Scientist: The target is a DUF1456 family protein, with this sequence: MTNNDIFRRIRYTFDLKDSTIVDIFTLAEVSVAQEQVTAWLKKDEDDAFVTMKNRELAAFLNGFISFKRGKREGPQPAPETQLNNNMVFQKLRIALNLKADDILAIFELAGFRISNHELSAFFRKPSHKNYRECKDQVLRNFLLGVQRQLRPSSNDSDSDSEA

The starting design is a 75-residue minibinder: MTDEELEEEYDYAAFYLSAGLGDIVFPDVLETPEEYEEEVAERRAEAERLGPEQRAYMERLIRALQELYERRQAQ

This is the structural model for those sequences.
């Protein structure tokens, strides 16, 4: 799953306008043009498509946390230049204020079974003996579960532009 | 401070720290006293290597983690 795929899924799931996405980047103290946002959202086959870099998705996710939870005073975290699915998952968990049981329920909506022990392993730091890489299948099912929770008609939800 | 406020405090401290230090375990995944003690010891060791602002966030994180863990043990 590419950074652009993750970004498009979040935009769809939370029904974000391009102008709202620009504001989210500003919360992370990163300035982006609306044209850049549009280019990241293009289909991979489109001549106007631009690959979203790790640092750009990290900045968006940092801003998204502030957008959902409120921006705190003080220096904002720098966006990471290396970004893996574990980090994406952690940033989304923080943004959505999700506890372990909330995440298990989200996976259930996707029809994906995960134990509490497996879930905890995704949130260990990489050097920890119990660390588990969050593979694309796991992150994809998490995002699907969030989508189903927030847009209950998910199979046909692409025709509904309301928030 | 309510449990929700403590969890929010933990999450914000973790968010500010994770960008520079890697992933930080959320409190609800610490199941045993050994896991809890290991996490606190690791956070304290990291705090000694931080500048004043990041250290302040780490100390807030440790306090919130301790309080959340203690409340769960009392249930």
């Amino acid at each position: 799953m590419t950074n652009n795929d993750i970004f498009r899924r979040i935009r769809y799931t939370f029904d974000l306008k391009d102008s709202t996405i620009v504001d989210i980047f500003t919360l992370a103290e990163v300035s982006v043009a609306q044209e850049q946002v549009t280019a990241w959202l293009k289909k991979d086959e489109d001549d106007a498509f631009v690959t979203m870099k790790n640092r750009e998705l990290a900045a968006f996710l940092n801003g998204f946390i502030s957008f959902k939870r409120g921006k705190r005073e003080g220096p904002q975290p720098a966006p990471e230049t290396q970004l893996n699915n574990n980090m994406v998952f952690q940033k989304l968990r923080i943004a959505l204020n999700l506890k372990a049981d909330d995440i298990l329920a989200i996976f259930e909506l996707a029809g994906f079974r995960i134990s509490n022990h497996e879930l905890s392993a995704f949130f260990r730091k990489p050097s920890h003996k119990n660390y588990r890489e969050c593979k694309d299948q796991v992150l994809r099912n998490f995002l699907l579960g969030v989508q189903r929770q927030l847009r209950p008609s998910s199979n046909d939800s692409d025709s509904d532009s309301e928030a | 401070m309510t449990d929700e406020e403590l969890e929010e405090e933990y999450d914000y401290a973790a968010f500010y720290l994770s960008a520079g230090l890697g992933d930080i375990v959320f409190p609800d995944v610490l199941e045993t006293p050994e896991e809890y003690e290991e996490e606190v010891a690791e956070r304290r060791a990291e705090a000694e290597r931080l500048g004043p602002e990041q250290r302040a966030y780490m100390e807030r994180l440790i306090r919130a983690l301790q309080e959340l863990y203690e409340r769960r043990q009392a249930q």

What is the site like?

Colleague: It spans helices and loops, mixing hydrophobic target residues such as Ile65, Pro77 and Phe123 with basic ones such as Arg72, Arg93 and Lys125. All structures and binding effects here are computed, not measured.

Scientist: What do p.Tyr12Lys, p.Ala19His and p.Phe26Lys do to the binder?

Colleague: Predicted affinity is lower. Originally, binder Tyr12 rests against target Arg72, Ala19 against Pro77, and Phe26 against Gln90, Arg93, Ile94 and Phe123. The candidate cannot be placed reliably, but swapping rings for positive charges plausibly suits this basic surface poorly.

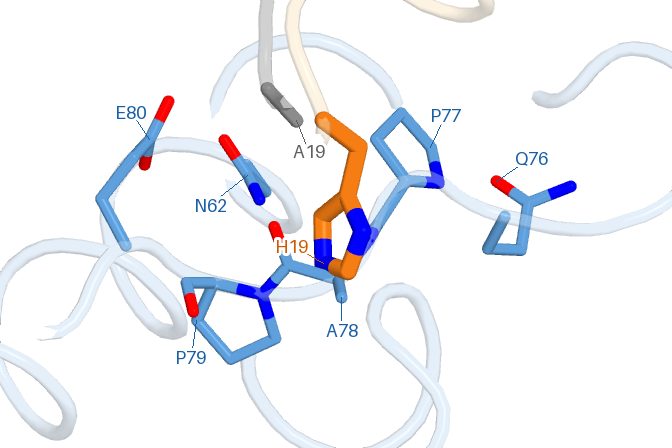
Replacement p.Ala19His overlaid on the earlier pose, with the old side chain gray, the new orange, and target residues including Gln76 and Pro77 blue. Here and below, any dashes link polar atoms that lie close in one sampled model; the text counts only contacts that most of the models share.

Scientist: Back on the starting design, what about p.Val29Ile and p.Glu42Leu?

Colleague: Predicted affinity is about the same. Binder Ile29, in the loop, adds target Phe123 to its Ser120 contact, and binder Leu42 reaches target Lys125. Polar contacts lost elsewhere may offset this packing.

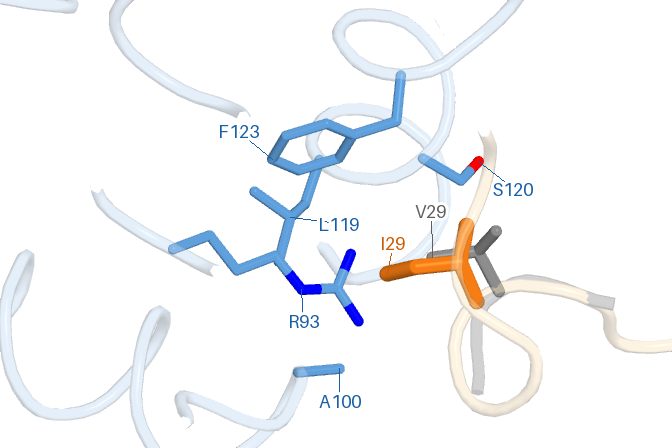
Replacement p.Val29Ile near target Ser120 and Phe123.

Scientist: And p.Phe15Met, p.Asp28Gln and p.Glu38His?

Colleague: They are predicted to be tolerated. Binder Met15 keeps target Ile65 but trades Asn62 and Pro77 for Ile94. Binder Gln28 loses the salt bridge to target Arg93, which binder Asp11 picks up, perhaps compensating. Binder His38 makes no lasting contact.

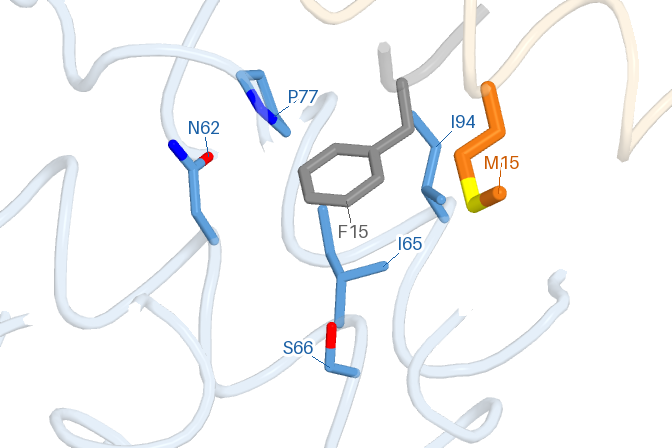
Replacement p.Phe15Met near target Ile65 and Ile94.

Scientist: How do p.Glu31Met and p.Arg43Ile fare?

Colleague: The modelled interaction gets weaker, with no dependable pose. The binder gives up Glu31, which hydrogen-bonds to target Asn116, and Arg43, whose charge sits near target Lys125. Any relief from repulsion seems insufficient.

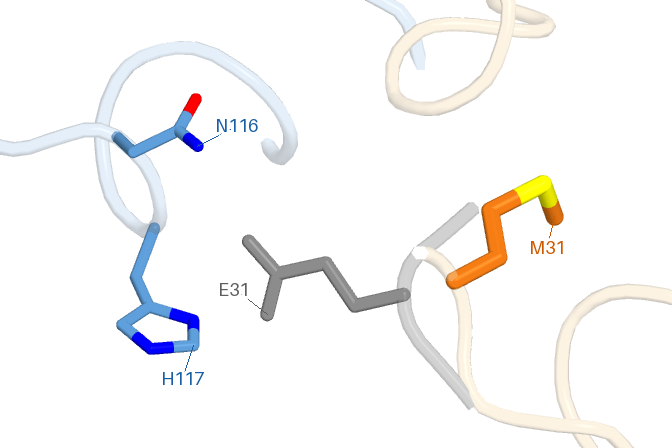
Replacement p.Glu31Met overlaid on the earlier pose, near target Asn116 and His117.

Scientist: What about p.Phe26Leu, p.Glu35Gln and p.Arg43Glu?

Colleague: Together they are predicted to be damaging. The binder's packed Phe26 shrinks, its uninvolved Glu35 turns neutral, and position 43 takes a charge that should suit target Lys125. Without a trustworthy pose, contacts cannot explain the result.

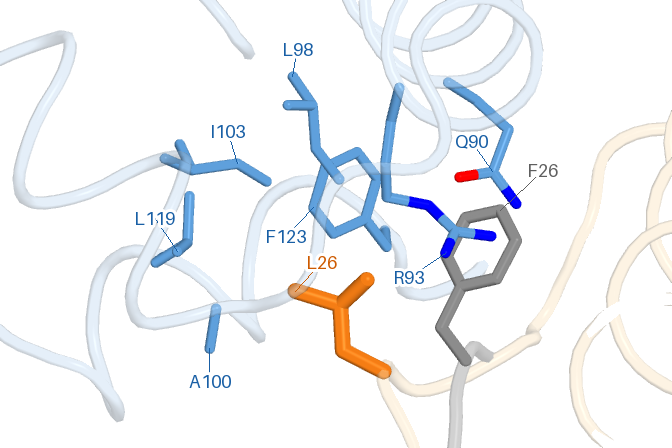
Replacement p.Phe26Leu near target Arg93 and Phe123.

Scientist: And p.Tyr16Phe, p.Asp23Ser and p.Asp28Glu?

Colleague: Predicted affinity hardly moves. Binder Phe16 keeps target Pro77 but loses Pro75 and the Gln76 hydrogen bond. Binder Ser23 trades target Lys125 for Phe123, and binder Glu28 drops the Arg93 salt bridge while still bonding to target Ala100's backbone.

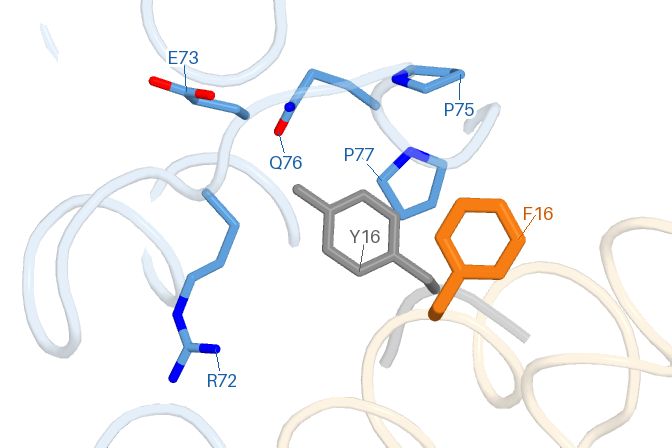
Replacement p.Tyr16Phe near target Gln76 and Pro77.

Scientist: What happens with p.Val25Ala, p.Phe26Asn and p.Val29Asp?

Colleague: This candidate is predicted to bind more weakly, and its placement is uncertain. The original loop residues lie against target Arg124, Phe123 and Ser120, among others, so making the loop less hydrophobic probably costs packing.

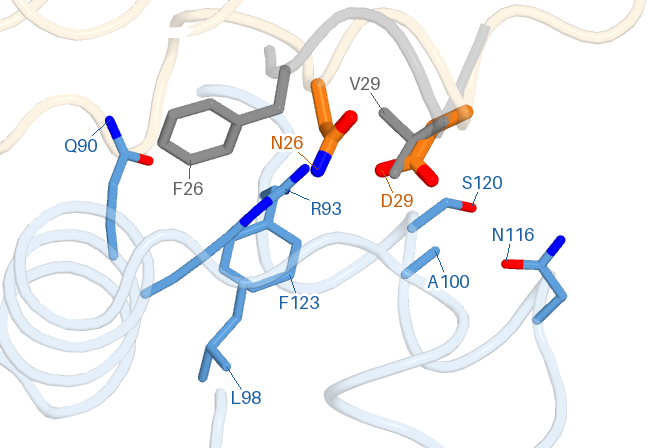
Replacements p.Val29Asp and p.Phe26Asn overlaid on the earlier pose, near target Ser120 and Phe123.

Scientist: How about p.Tyr12Glu, p.Asp23Gln and p.Asp28Glu?

Colleague: The modelled interaction is about as strong, in a shifted pose. Binder Glu12 replaces packing with a salt bridge to target Arg72, and binder Gln23 reaches target Asn86's backbone. Binder Glu28 only grazes target Ala100, so gains and losses may cancel.

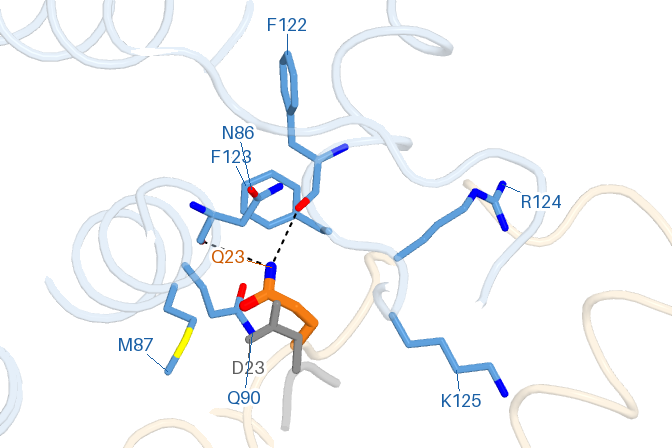
Replacement p.Asp23Gln near target Asn86 and Gln90.

Scientist: And p.Asp11Phe, p.Tyr16Ile and p.Glu53Tyr?

Colleague: These are predicted to be tolerated. Binder Phe11 loses the salt bridge to target Arg69, and Ile16 only brushes target Pro75 and Pro77, while binder Tyr53 settles against Pro75. The starting design remains the running best.

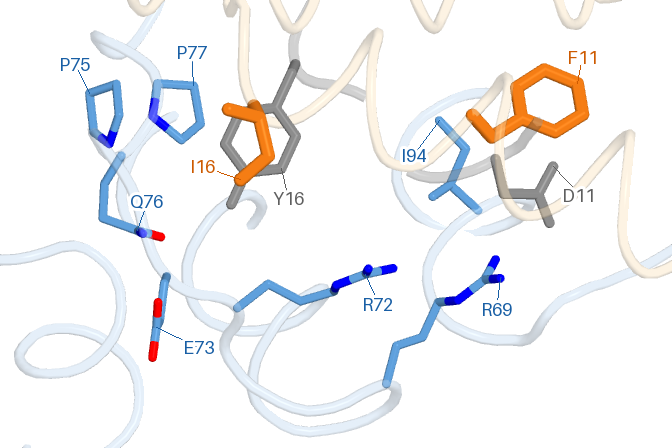
Replacements p.Tyr16Ile and p.Asp11Phe near target Arg69, Pro75 and Pro77.

Scientist: What do p.Phe15Glu, p.Tyr16Phe and p.Glu31Trp do?

Colleague: Predicted affinity is lower, and no clear pose emerges. Binder Phe15 normally meets target Ile65 and Pro77, where a charge probably fits worse than phenylalanine or methionine. The side chains hydrogen-bonding to target Gln76 and Asn116 also go, so the cause is unclear.

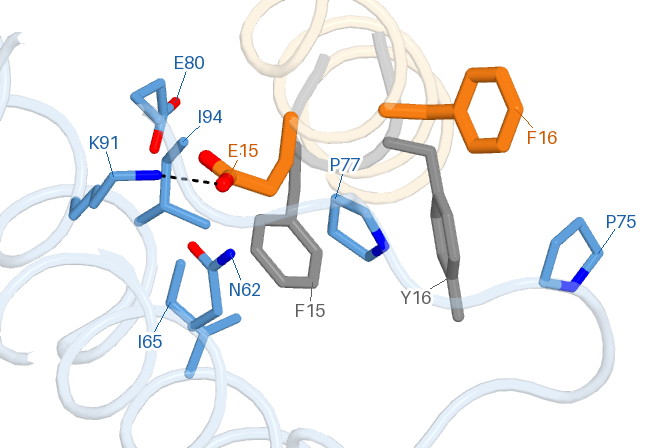
Replacements p.Phe15Glu and p.Tyr16Phe near target Ile65 and Pro77.

Scientist: And p.Tyr12Phe with p.Glu35Asp?

Colleague: Predicted affinity is essentially unchanged. Binder Phe12 touches target Arg69 as well as Arg72, and binder Asp35 gains a salt bridge to target Arg124. Contacts lost with target Pro75, Ala100 and Asn116 may balance this.

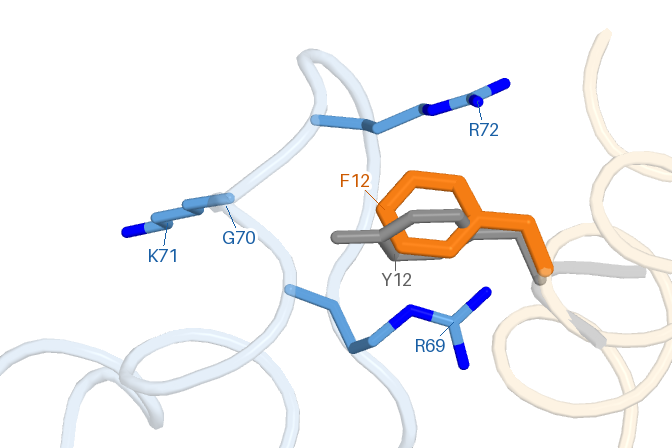
Replacement p.Tyr12Phe near target Arg69 and Arg72.

Scientist: What about p.Tyr12Trp with p.Val25Pro?

Colleague: The pair is predicted to be advantageous, and this candidate becomes the running best. In a shifted pose, Trp12 on the binder's first helix adds target Arg69 to Arg72. Binder Pro25 meets target Lys125 instead of Arg124, and binder Glu39 pairs with that lysine. A broader ring or a stiffer loop could help, but neither is tested alone.

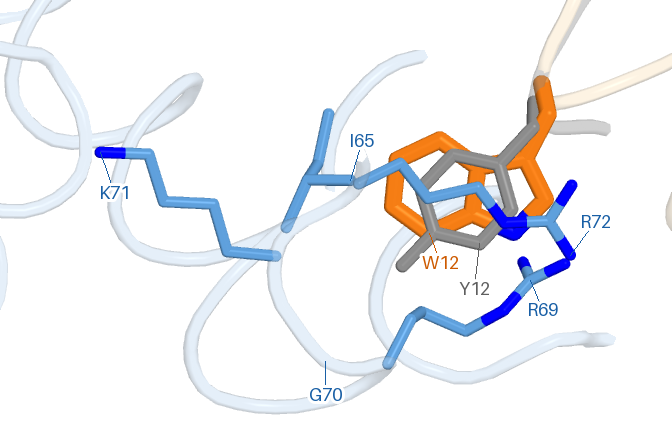
Replacement p.Tyr12Trp near target Arg69 and Arg72.

Scientist: From there, how do p.Gly22Thr and p.Pro25Asp fare?

Colleague: The modelled interaction gets weaker, so neither is kept. Binder Asp25 adds a salt bridge to target Arg124 and a hydrogen bond to Lys125's backbone, while binder position 22 stays peripheral. However, binder Phe26 loses target Phe123. Removing glycine and proline may alter the loop's preferred shape.

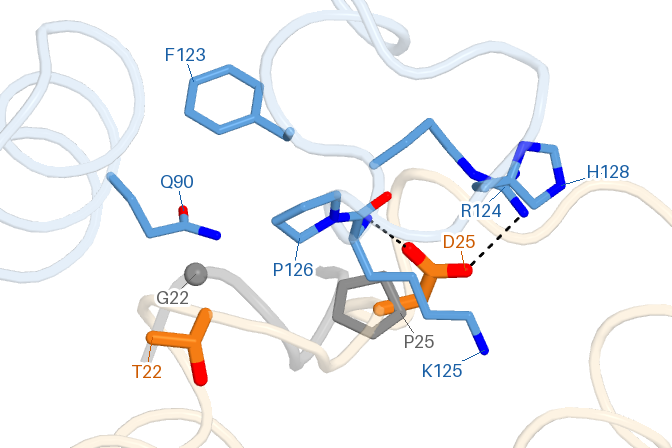
Replacements p.Pro25Asp and p.Gly22Thr near target Arg124, Lys125 and Pro126.

Scientist: And p.Glu7Tyr, p.Val29Thr and p.Glu31Arg?

Colleague: Predicted affinity stays level, and the running best stands. Binder Tyr7 keeps the packing against target Lys99 without the salt bridge. Binder Thr29 and Arg31 gain hydrogen bonds to target Ser120 and Asn116, but the pose moves and binder Phe26 leaves target Gln90 and Ile94.

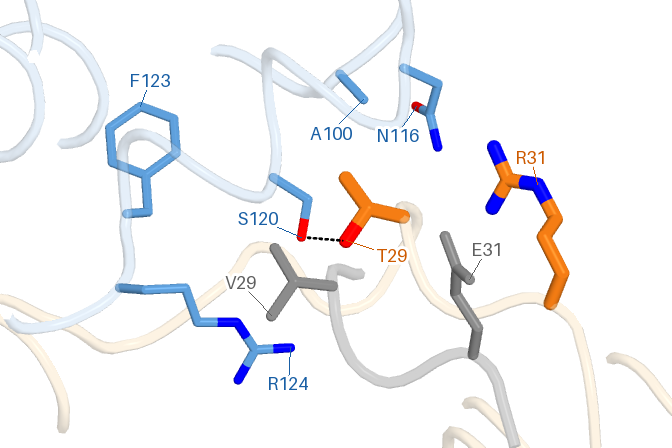
Replacements p.Val29Thr and p.Glu31Arg near target Asn116 and Ser120.

Scientist: What about p.Glu7Tyr, p.Phe26Leu and p.Val29Thr?

Colleague: This candidate is predicted to bind far more tightly, and all three carry forward. The pose shifts. Binder Leu26 keeps target Arg93 and Phe123 but exchanges Gln90 and Ile94 for Lys99, Ala100, Ile103 and Leu119. Binder Thr29 hydrogen-bonds to target Ser120, Tyr7 leans on target Lys99, and the backbone of binder Ile24 now bonds to target Gln90 and Arg93.

Branched leucine may fit this hydrophobic pocket better than a flat ring. Still, the preceding candidate also differs at position 31, and Leu26 appears in an earlier combination predicted to be damaging, so any benefit seems to depend on context.

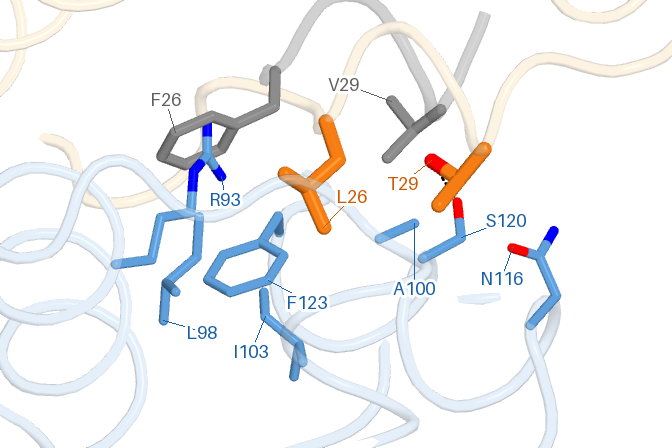
Replacements p.Phe26Leu and p.Val29Thr near target Ile103, Ser120 and Phe123.

Scientist: And p.Tyr16His, p.Asp28Glu and p.Arg49Gln?

Colleague: Predicted affinity is higher, giving a new running best. Binder His16 keeps target Pro77, while the longer Glu28 adds target Lys99 to its Ala100 contacts. Binder Glu8 regains a salt bridge with target Arg72, though binder Trp12 loses some packing. Position 49 makes no steady contact either way, but shedding positive charge may suit this basic site. The contacts single out no one replacement.

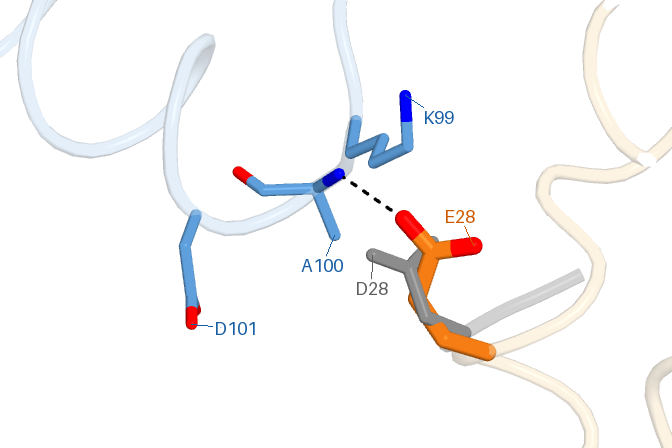
Replacement p.Asp28Glu near target Lys99 and Ala100.

Scientist: How do p.Ile24His and p.Glu31Gln fare?

Colleague: The modelled interaction gets much weaker. Binder His24 bonds to target Phe123's backbone instead of to Gln90 and Arg93, and binder Gln31 loses target Asn116. Binder Leu26 also slips off target Lys99 and Ile103, suggesting a displaced loop.

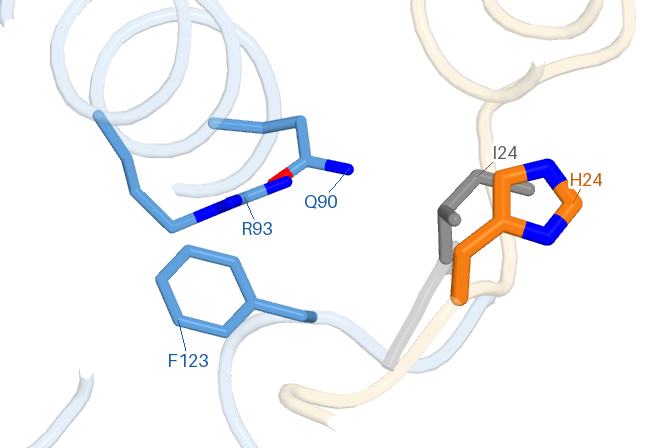
Replacement p.Ile24His near target Gln90, Arg93 and Phe123.

Scientist: Which design is best overall?

Colleague: The one carrying p.Glu7Tyr, p.Tyr12Trp, p.Tyr16His, p.Val25Pro, p.Phe26Leu, p.Asp28Glu, p.Val29Thr and p.Arg49Gln. Its interface is confidently modelled, and its predicted affinity is far higher than the starting design's.

Its sequence is: MTDEELYEEYDWAAFHLSAGLGDIPLPETLETPEEYEEEVAERRAEAEQLGPEQRAYMERLIRALQELYERRQAQ

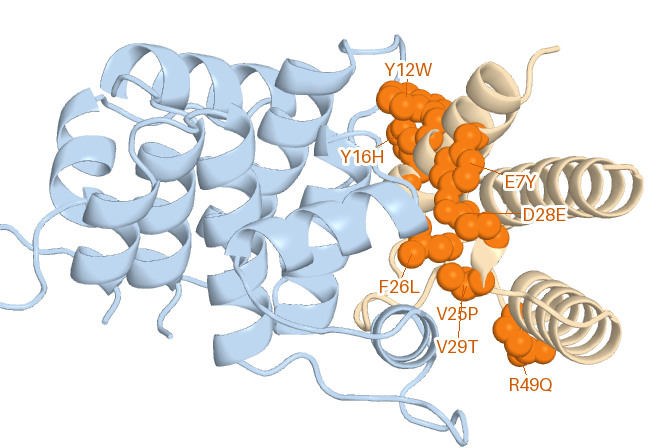
The final complex, with the target pale blue, the binder pale orange, and side chains that differ from the start as orange spheres.

Scientist: So what does this target want from a binder?

Colleague: The predictions favor a closely fitted loop, although replacements come in groups, so individual roles are inferred. Binder Leu26 fills the pocket around target Ile103, Leu119 and Phe123, supported by Pro25 and by Ile24's backbone hydrogen bonds. Polar binder residues Glu28, Thr29 and Glu31 hydrogen-bond to target Ala100, Ser120 and Asn116, respectively.

On the binder's first helix, they favor a broad ring at position 12 against target Arg72 and a hydrophobic side chain at 15 against target Ile65, while position 16 is permissive. Around these, acidic binder residues such as Glu8, Asp11, Glu39 and Glu46 complement the target's arginines and lysines.

They disfavor combinations that put lysine or asparagine at binder position 26, a charge at 15, a bulky hydrophobic residue at 31 or histidine at 24. An extra salt bridge appears not to compensate for disturbed loop packing.